Sequence changes in a minibinder against a nuclear transport factor 2 family protein

The target is a nuclear transport factor 2 family protein from Alphaproteobacteria, possibly one domain of the full sequence.
Target sequence: MTDAAKAADRAAVTEILYKWCTSIDTRDWAGMRSILTEPVKIDYSSNGSIAGDLAVDTWIDRLKGLHGFDRTLHMVSNPVVTVNGDAATCVSYVNAMHFLKDGDRELGAYACGIYTHELVRVNGSWKIRAATFDLAGRHSGSAAFDEAFVRARALAPSRMPA
Starting binder, a 90-residue minibinder: GLMDLVKIGAELLEKFRNAKSVEEIAEFGKKLRMQLEVIAAEVHELSKKAETQDDYDQIEFADEFIISSLVELRKRVDETGAKGVGDWVV

Folding the sequences together gives this model.
Amino acid sequence: MTDAAKAADRAAVTEILYKWCTSIDTRDWAGMRSILTEPVKIDYSSNGSIAGDLAVDTWIDRLKGLHGFDRTLHMVSNPVVTVNGDAATCVSYVNAMHFLKDGDRELGAYACGIYTHELVRVNGSWKIRAATFDLAGRHSGSAAFDEAFVRARALAPSRMPA
Amino acid sequence: GLMDLVKIGAELLEKFRNAKSVEEIAEFGKKLRMQLEVIAAEVHELSKKAETQDDYDQIEFADEFIISSLVELRKRVDETGAKGVGDWVV
């Protein structure tokens, strides 16, 4: 019973990890909001980005910069979930892939690293309380990564839904 | 126009090159990166309507300026540890 209940919780926590990724890639910001506590602790500082206890809408506003890319794919693997009552930690690997057509070129930006998600059970559902991205490297190299992001961010305002 | 935006970018690049402290490098690096986004947006718009060789020459020059500036920006940020210049949420 205790082992079976922990297995069910590990599966549910892993599903929340997948929803984090798919909500970004499908631009489902209501879906992203639904899996987060208010506030959410973010630490993306290893890639030079935002860190702090954020309002969920502040975090989502930062993610909306990704609307400039034609497609993104956040591929995760190797989830290791630890459940301790109403708290859980999920450590996983991520390849955050970003794609933009630029005339005859296809630009790609790949940030590979380690996610750490801390979760709490709220009203019977798991929610992410904290997310850390620990950059391992930029697969295509930093110059290609930077160009793709500059061009995508230039397009993001015109590509956001009205 | 596009070349006016590139001129502003070139002025920011010079300030970035001349920055001495990590704080100044981060400040001017962020301003430069933001201006490169403005230039990239204008390149995208001009590309839709480009008809003349002058249009294509301007686009080519601006694209080269964006790419070379980013290489230089990344190199100096990595060497100095300046924070927040790229500020990319991935």
All the structures and binding effects described here were computed from structure predictions; none was measured in a laboratory.

The first variant carried p.Arg74Ile, in the binder's third helix, and the modelled interface deteriorated greatly. Arg74 had formed a salt bridge with the target's Asp146 and packed against Ser142, although it also sat near the like-charged Arg138. Isoleucine still touched Ser142 and Asp146 and added Ala143, but it has no charge to offer an aspartate. Losing the salt bridge probably cost more than was gained by removing the repulsion from Arg138. The starting design remained the best design so far.

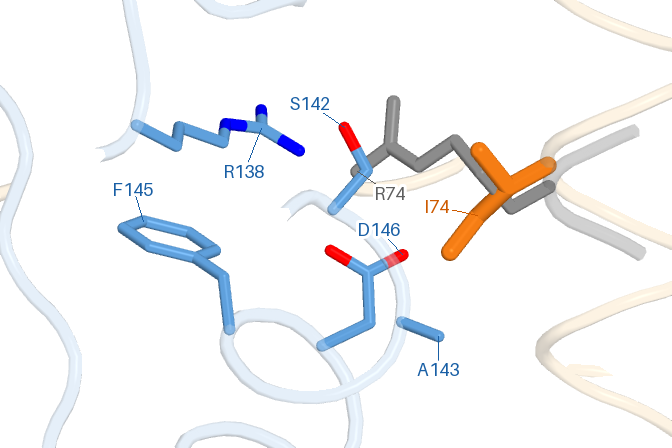
Close-up of p.Arg74Ile, with the old side chain in gray, the new one in orange and the target's Arg138, Ser142, Ala143, Phe145 and Asp146 in blue. In every panel, a dashed line is a polar contact in that particular model; some don't hold up in repeat predictions, and the text doesn't count them.

Next came p.Gly84Leu, in the loop near the binder's C-terminus, again tested on the starting design. It was predicted to impair binding severely. Glycine had made only marginal contact with the target's Gly48, and leucine did little more, grazing Gly48 and Ser49. Elsewhere the binder's Asp87 gained a salt bridge with the target's Arg153 but lost a backbone hydrogen bond to Arg62. These changes do not account for so large a drop, and the starting design was kept.

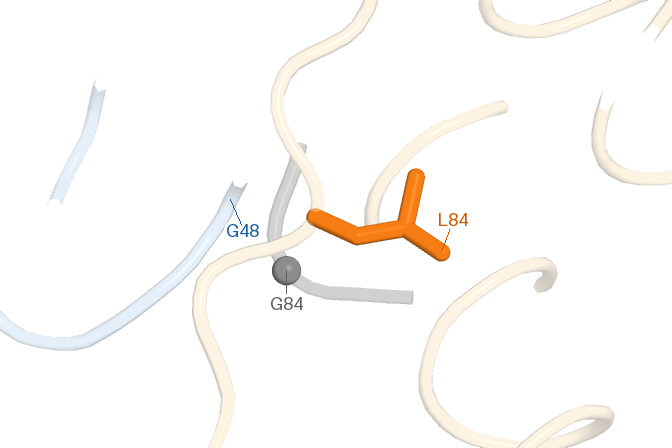
Close-up of p.Gly84Leu, with the target's Gly48 drawn.

The variant with p.Val89Pro, in the same C-terminal loop, was predicted to improve binding, and the edit was carried forward. Val89 had packed against the target's Tyr44, Trp59, Arg62 and Leu63. Proline gave up Tyr44 and Arg62 but kept Trp59 and Leu63 and added Leu66. A compact, nonpolar side chain plausibly suits such a greasy patch. Around it, the binder's Lys83 now packed against Ser45 and Trp88 against Asn47, while Trp88 lost its contact with Val150. The design with Pro89 became the best design so far.

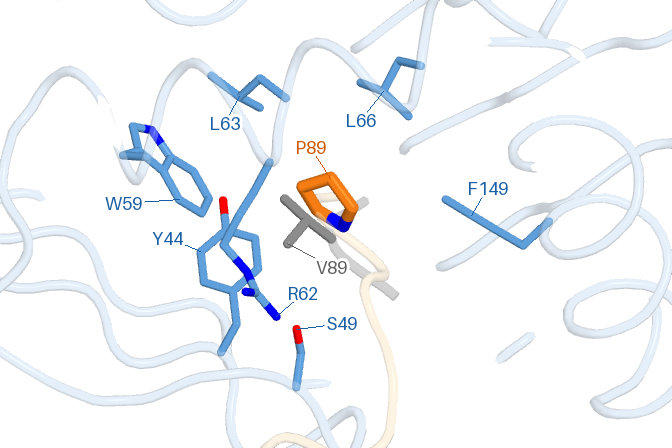
Close-up of p.Val89Pro, with the target's Tyr44, Ser49, Trp59, Arg62, Leu63, Leu66 and Phe149 drawn.

On that design, p.Asp87Met changed the loop residue two positions before the new proline, and the modelled interface deteriorated. Asp87 had formed salt bridges with two target arginines, Arg62 and Arg153. Methionine lost both, though its backbone picked up hydrogen bonds with Gly48, Ser49 and Arg62. The likeliest reason for the decline is the loss of a negative charge between two positive ones. Neighbors moved too: the binder's Trp88 regained Val150 but lost Asn47, and Pro89 lost Leu66. Aspartate stayed at position 87.

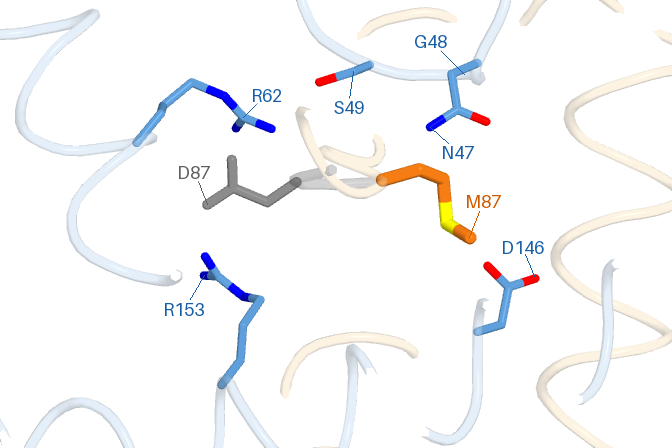
Close-up of p.Asp87Met, with the target's Asn47, Gly48, Ser49, Arg62, Asp146 and Arg153 drawn.

p.Gly84Leu was then tried again, this time in the presence of Pro89, and binding was once more predicted to be much weaker. In this context Gly84 had been doing visible work, with backbone hydrogen bonds to the target's Gly48 and Ser49. With leucine those bonds disappeared, leaving a faint contact with Gly48. The binder's Lys83 also lost Ser45, and Trp88 lost Asn47. A bulky side chain may simply not fit where the two backbones run this close. Gly84 was retained.

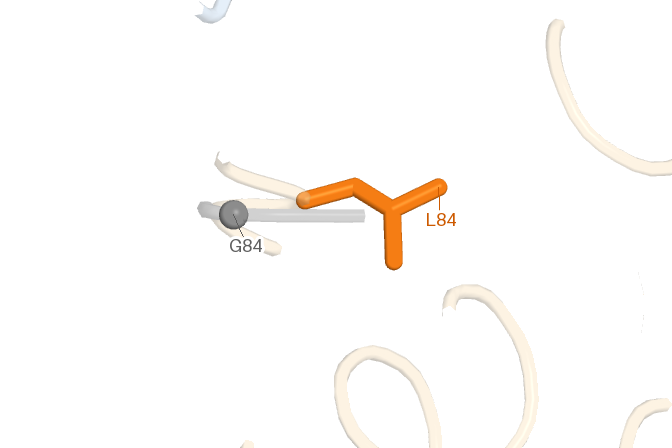
Close-up of p.Gly84Leu in the Pro89 design, with the old binder laid onto the new pose and no target residue close enough to be drawn.

In the binder's second helix, p.Ala40Val caused a large deterioration of the modelled interface. Ala40 had lain lightly against the target's Val150, Arg151 and Ala154, and valine packed more firmly on Arg151 and Ala154. The local contact therefore grew while the prediction fell. Losses appeared elsewhere: the binder's Glu37 let go of Val150, Trp88 of Asn47 and Pro89 of Leu66. The extra bulk may have disturbed these neighbors, but the contacts do not prove it. The best design so far kept its alanine.

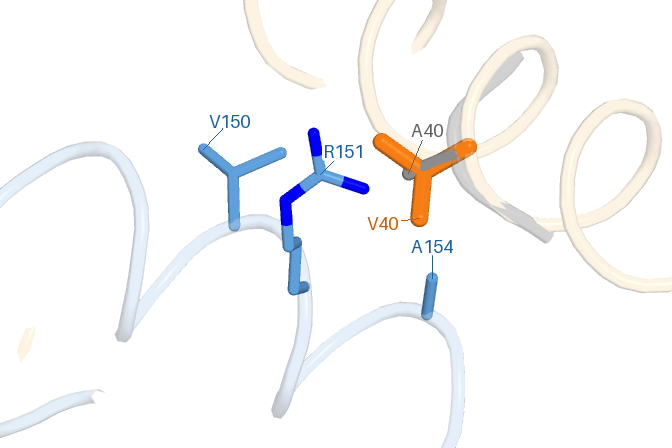
Close-up of p.Ala40Val, with the target's Val150, Arg151 and Ala154 drawn.

With p.Leu70His, in the third helix, binding was predicted to be far worse. Leu70 had packed against the target's Asp146, Glu147 and Val150. For the histidine variant the prediction did not settle on a trustworthy arrangement of the two proteins, so there are no new contacts to compare. One plausible reason is that a polar ring is a poor replacement for a greasy side chain in the middle of a packed helix face. The leucine was kept.

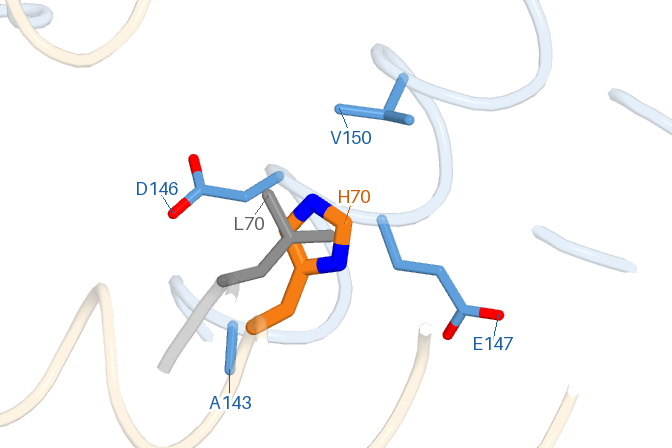
Close-up of p.Leu70His, with the target's Ala143, Asp146, Glu147 and Val150 drawn.

A second edit at position 87, p.Asp87Thr, also impaired predicted binding. Threonine is small and polar but uncharged, and it only skimmed the target's Gly48, Ser49, Arg62 and Arg153. Both salt bridges made by Asp87 were gone. The binder's Trp88 lost Asn47, Pro89 lost Leu66 and Val90 lost Tyr44. Methionine and threonine differ in size and polarity but share the lack of a negative charge, which fits the idea that charge is what matters here. Asp87 stayed.

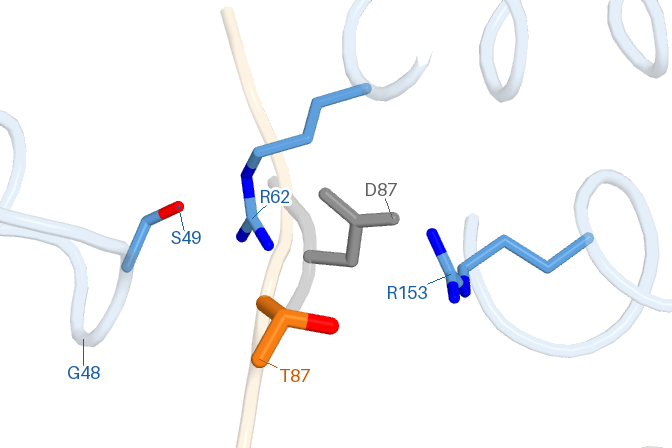
Close-up of p.Asp87Thr, with the target's Gly48, Ser49, Arg62 and Arg153 drawn.

With p.Gly86Phe, in the C-terminal loop, the modelled interface improved, and the edit joined Pro89 in the best design so far. Gly86 had contributed only backbone hydrogen bonds, to the target's Gly48 and Ser49. Phenylalanine kept a backbone bond with Ser49 and laid its ring against Asp146. The binder's Trp88 gained hydrogen bonds to Asn47 and Asp146 and packed on Val150 again, whereas Asp87 lost its salt bridge with Arg62 and kept the one with Arg153. The added aromatic surface, together with a better-engaged Trp88, probably outweighed that loss.

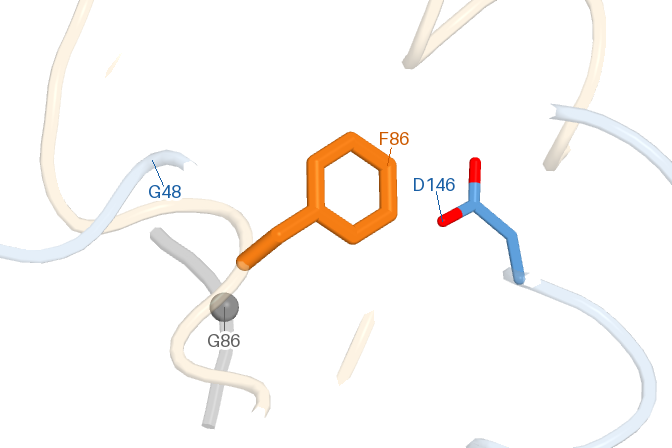
Close-up of p.Gly86Phe, with the target's Gly48 and Asp146 drawn.

Against this new reference, p.Asp63Trp in the third helix was predicted to impair binding. Asp63 had formed a salt bridge with the target's Arg151; tryptophan still packed on that arginine, but without a charge to pair with it. The binder's Arg74 gained a hydrogen bond to the backbone of Asn47, and Asp78 a salt bridge with Arg138. Against that, Glu37 lost Val150, Leu70 lost Glu147 and Lys83 lost its hydrogen bond to the backbone of Ser45. The missing charge pair is the simplest explanation, and Asp63 was kept.

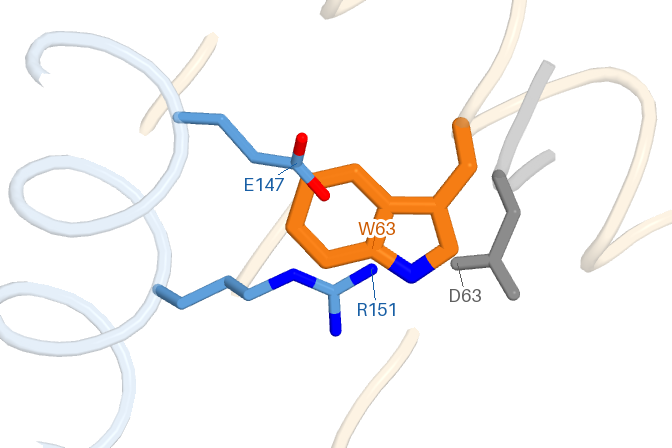
Close-up of p.Asp63Trp, with the target's Glu147 and Arg151 drawn.

p.Trp88Val, in the C-terminal loop, made the modelled interface worse. Trp88 had packed against the target's Phe145, Phe149, Val150 and Arg153, and had hydrogen bonds to Asn47 and Asp146. Valine held on to Phe145 and Phe149 only, with a backbone hydrogen bond to Ser49. The binder's Arg74 gained a bond to the backbone of Asn47, which did not make up the difference. Valine is probably too small to cover the surface that tryptophan covers. The tryptophan remained.

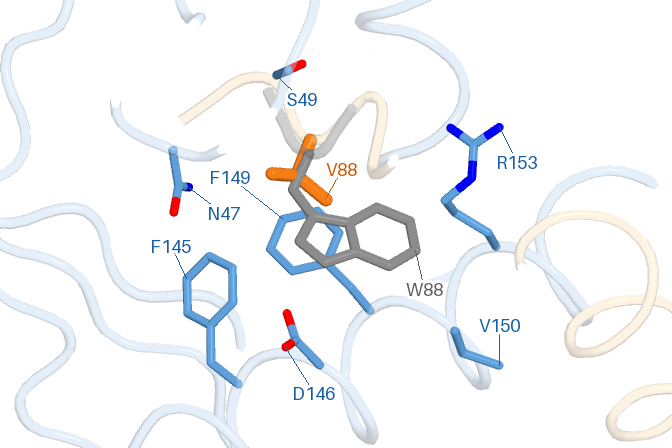
Close-up of p.Trp88Val, with the target's Asn47, Ser49, Phe145, Asp146, Phe149, Val150 and Arg153 drawn.

Near the very end of the chain, p.Val90Ala was predicted to weaken binding greatly. Val90 had packed against the target's Tyr44, His98, Phe133, Phe145 and Phe149, with backbone hydrogen bonds to Tyr44 and Tyr115. Alanine touched only Phe149 and lost both bonds. The binder's Asp87 regained a salt bridge with Arg62, but Lys83 and Phe86 lost hydrogen bonds to the target. Two missing methyl groups probably left this mostly aromatic pocket underfilled. Val90 was kept.

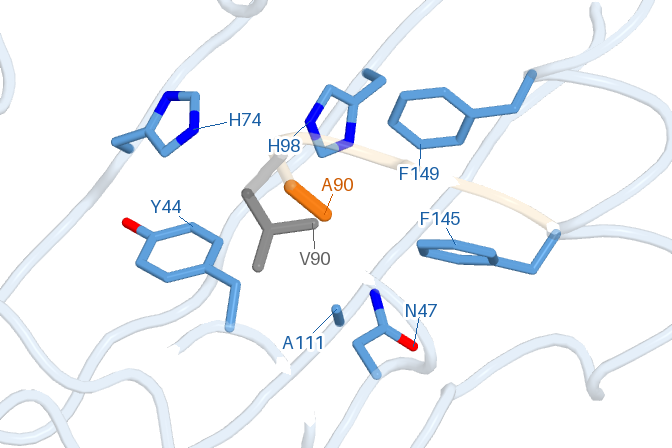
Close-up of p.Val90Ala, with the target's Tyr44, Asn47, His74, His98, Ala111, Phe145 and Phe149 drawn.

Position 86 was revisited with p.Phe86His, and the modelled interface deteriorated sharply. Phe86 had packed on the target's Asp146 and shared a backbone hydrogen bond with Ser49. Histidine lost that bond and made only fleeting contact with Gly48, Asp146 and Arg153. The binder's Asp87 exchanged its salt bridge with Arg153 for one with Arg62, and Lys83 lost its contacts with Ser45 and Gly48. A smaller, more polar ring seems a poor stand-in for phenylalanine, which stayed in the best design so far.

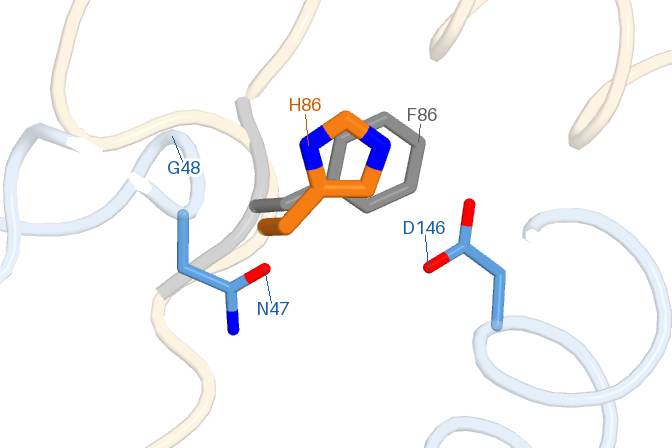
Close-up of p.Phe86His, with the target's Asn47, Gly48 and Asp146 drawn.

p.Asn18Lys, in the binder's first helix, left predicted binding essentially unchanged. Neither asparagine nor lysine made a steady contact with the target, and the only difference noted was that the binder's Ala40 now packed on Arg151. An edit this far from the interface would be expected to matter little. With no gain to justify it, the edit was not carried forward.

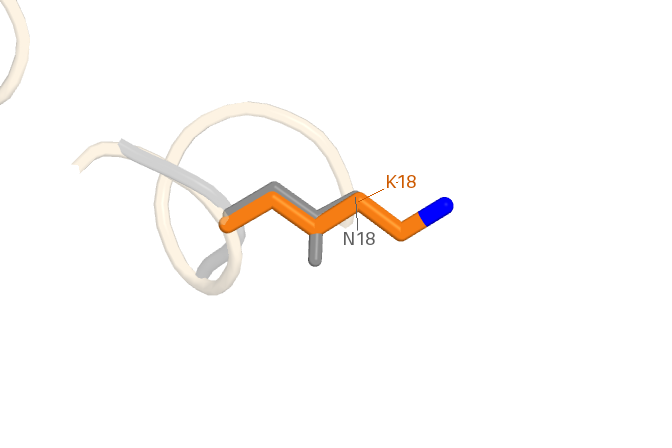
Close-up of p.Asn18Lys, with no target residue close enough to be drawn.

A further edit at position 63, p.Asp63Tyr, was predicted to impair binding. As with tryptophan, the tyrosine ring packed on the target's Arg151 while the salt bridge was lost, and no other contact changed. That makes this the cleaner of the two tests: here the exchange of a charge pair for aromatic packing stands alone, and it was unfavorable. Asp63 was retained.

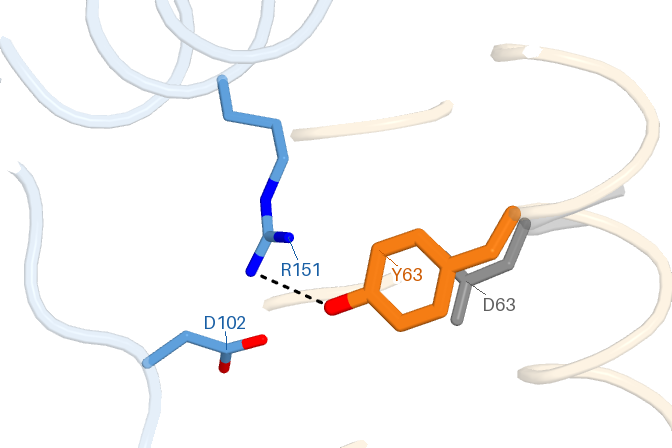
Close-up of p.Asp63Tyr, with the target's Asp102 and Arg151 drawn.

p.Trp88Phe, a milder change than valine at the same position, also worsened the modelled interface. Phenylalanine still packed on the target's Phe145, Asp146, Phe149 and Arg153, but lost Val150 and the hydrogen bonds to Asn47 and Asp146. The binder's Lys83 and Phe86 lost hydrogen bonds as well, although Asp87 gained a salt bridge with Arg62. An aromatic ring alone was apparently not enough; tryptophan's larger size and its ability to hydrogen-bond probably both count. Trp88 stayed.

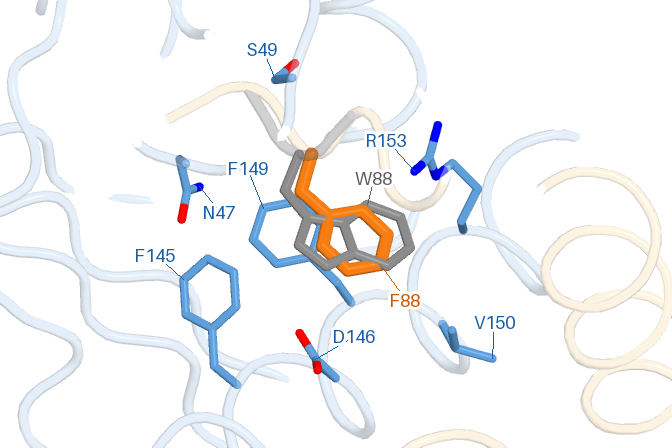
Close-up of p.Trp88Phe, with the target's Asn47, Ser49, Phe145, Asp146, Phe149, Val150 and Arg153 drawn.

The best design overall was therefore the starting binder with p.Gly86Phe/p.Val89Pro, and its binding is predicted to be far stronger than that of the starting design.
Final binder: GLMDLVKIGAELLEKFRNAKSVEEIAEFGKKLRMQLEVIAAEVHELSKKAETQDDYDQIEFADEFIISSLVELRKRVDETGAKGVFDWPV

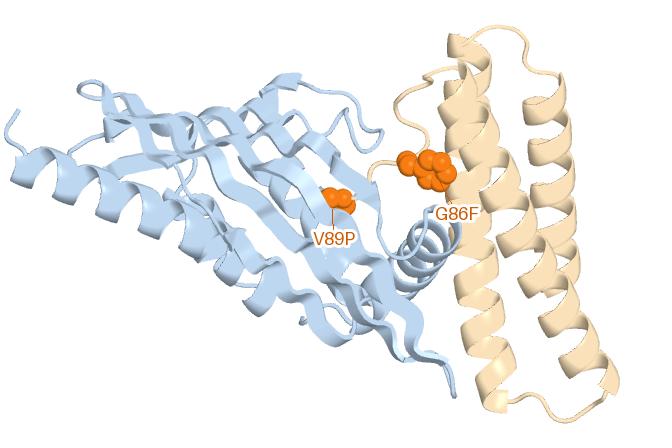
The whole final complex, with the target in pale blue, the binder in pale orange and the side chains that differ from the start shown as orange spheres.

The predictions favor a binder that meets this target in two ways. The first is a C-terminal loop that fills a nonpolar, largely aromatic surface. Position 88 wants tryptophan, since both valine and phenylalanine did worse. Position 90 wants at least the bulk of valine, and position 89 favors proline over valine beside Trp59, Leu63 and Leu66. Position 86 favors phenylalanine over both glycine and histidine. Position 84 should stay glycine: leucine failed there twice, although the contacts offered a reason only the second time.

The second is charge placed opposite charge. Aspartate at 63 faces the target's Arg151, aspartate at 87 faces Arg153 and sometimes Arg62, and arginine at 74 faces Asp146. Every uncharged replacement tried at these positions was predicted to be worse, even when it packed well. On the helices, leucine at 70 and the small alanine at 40 are also favored, though each rests on a single edit, and the reason at 40 is unclear. The predictions advise against trading salt bridges for greasy or aromatic contact, shrinking the loop's large side chains, or adding bulk at 40 and 84. Changes far from the interface, such as the one at 18, are expected to bring little.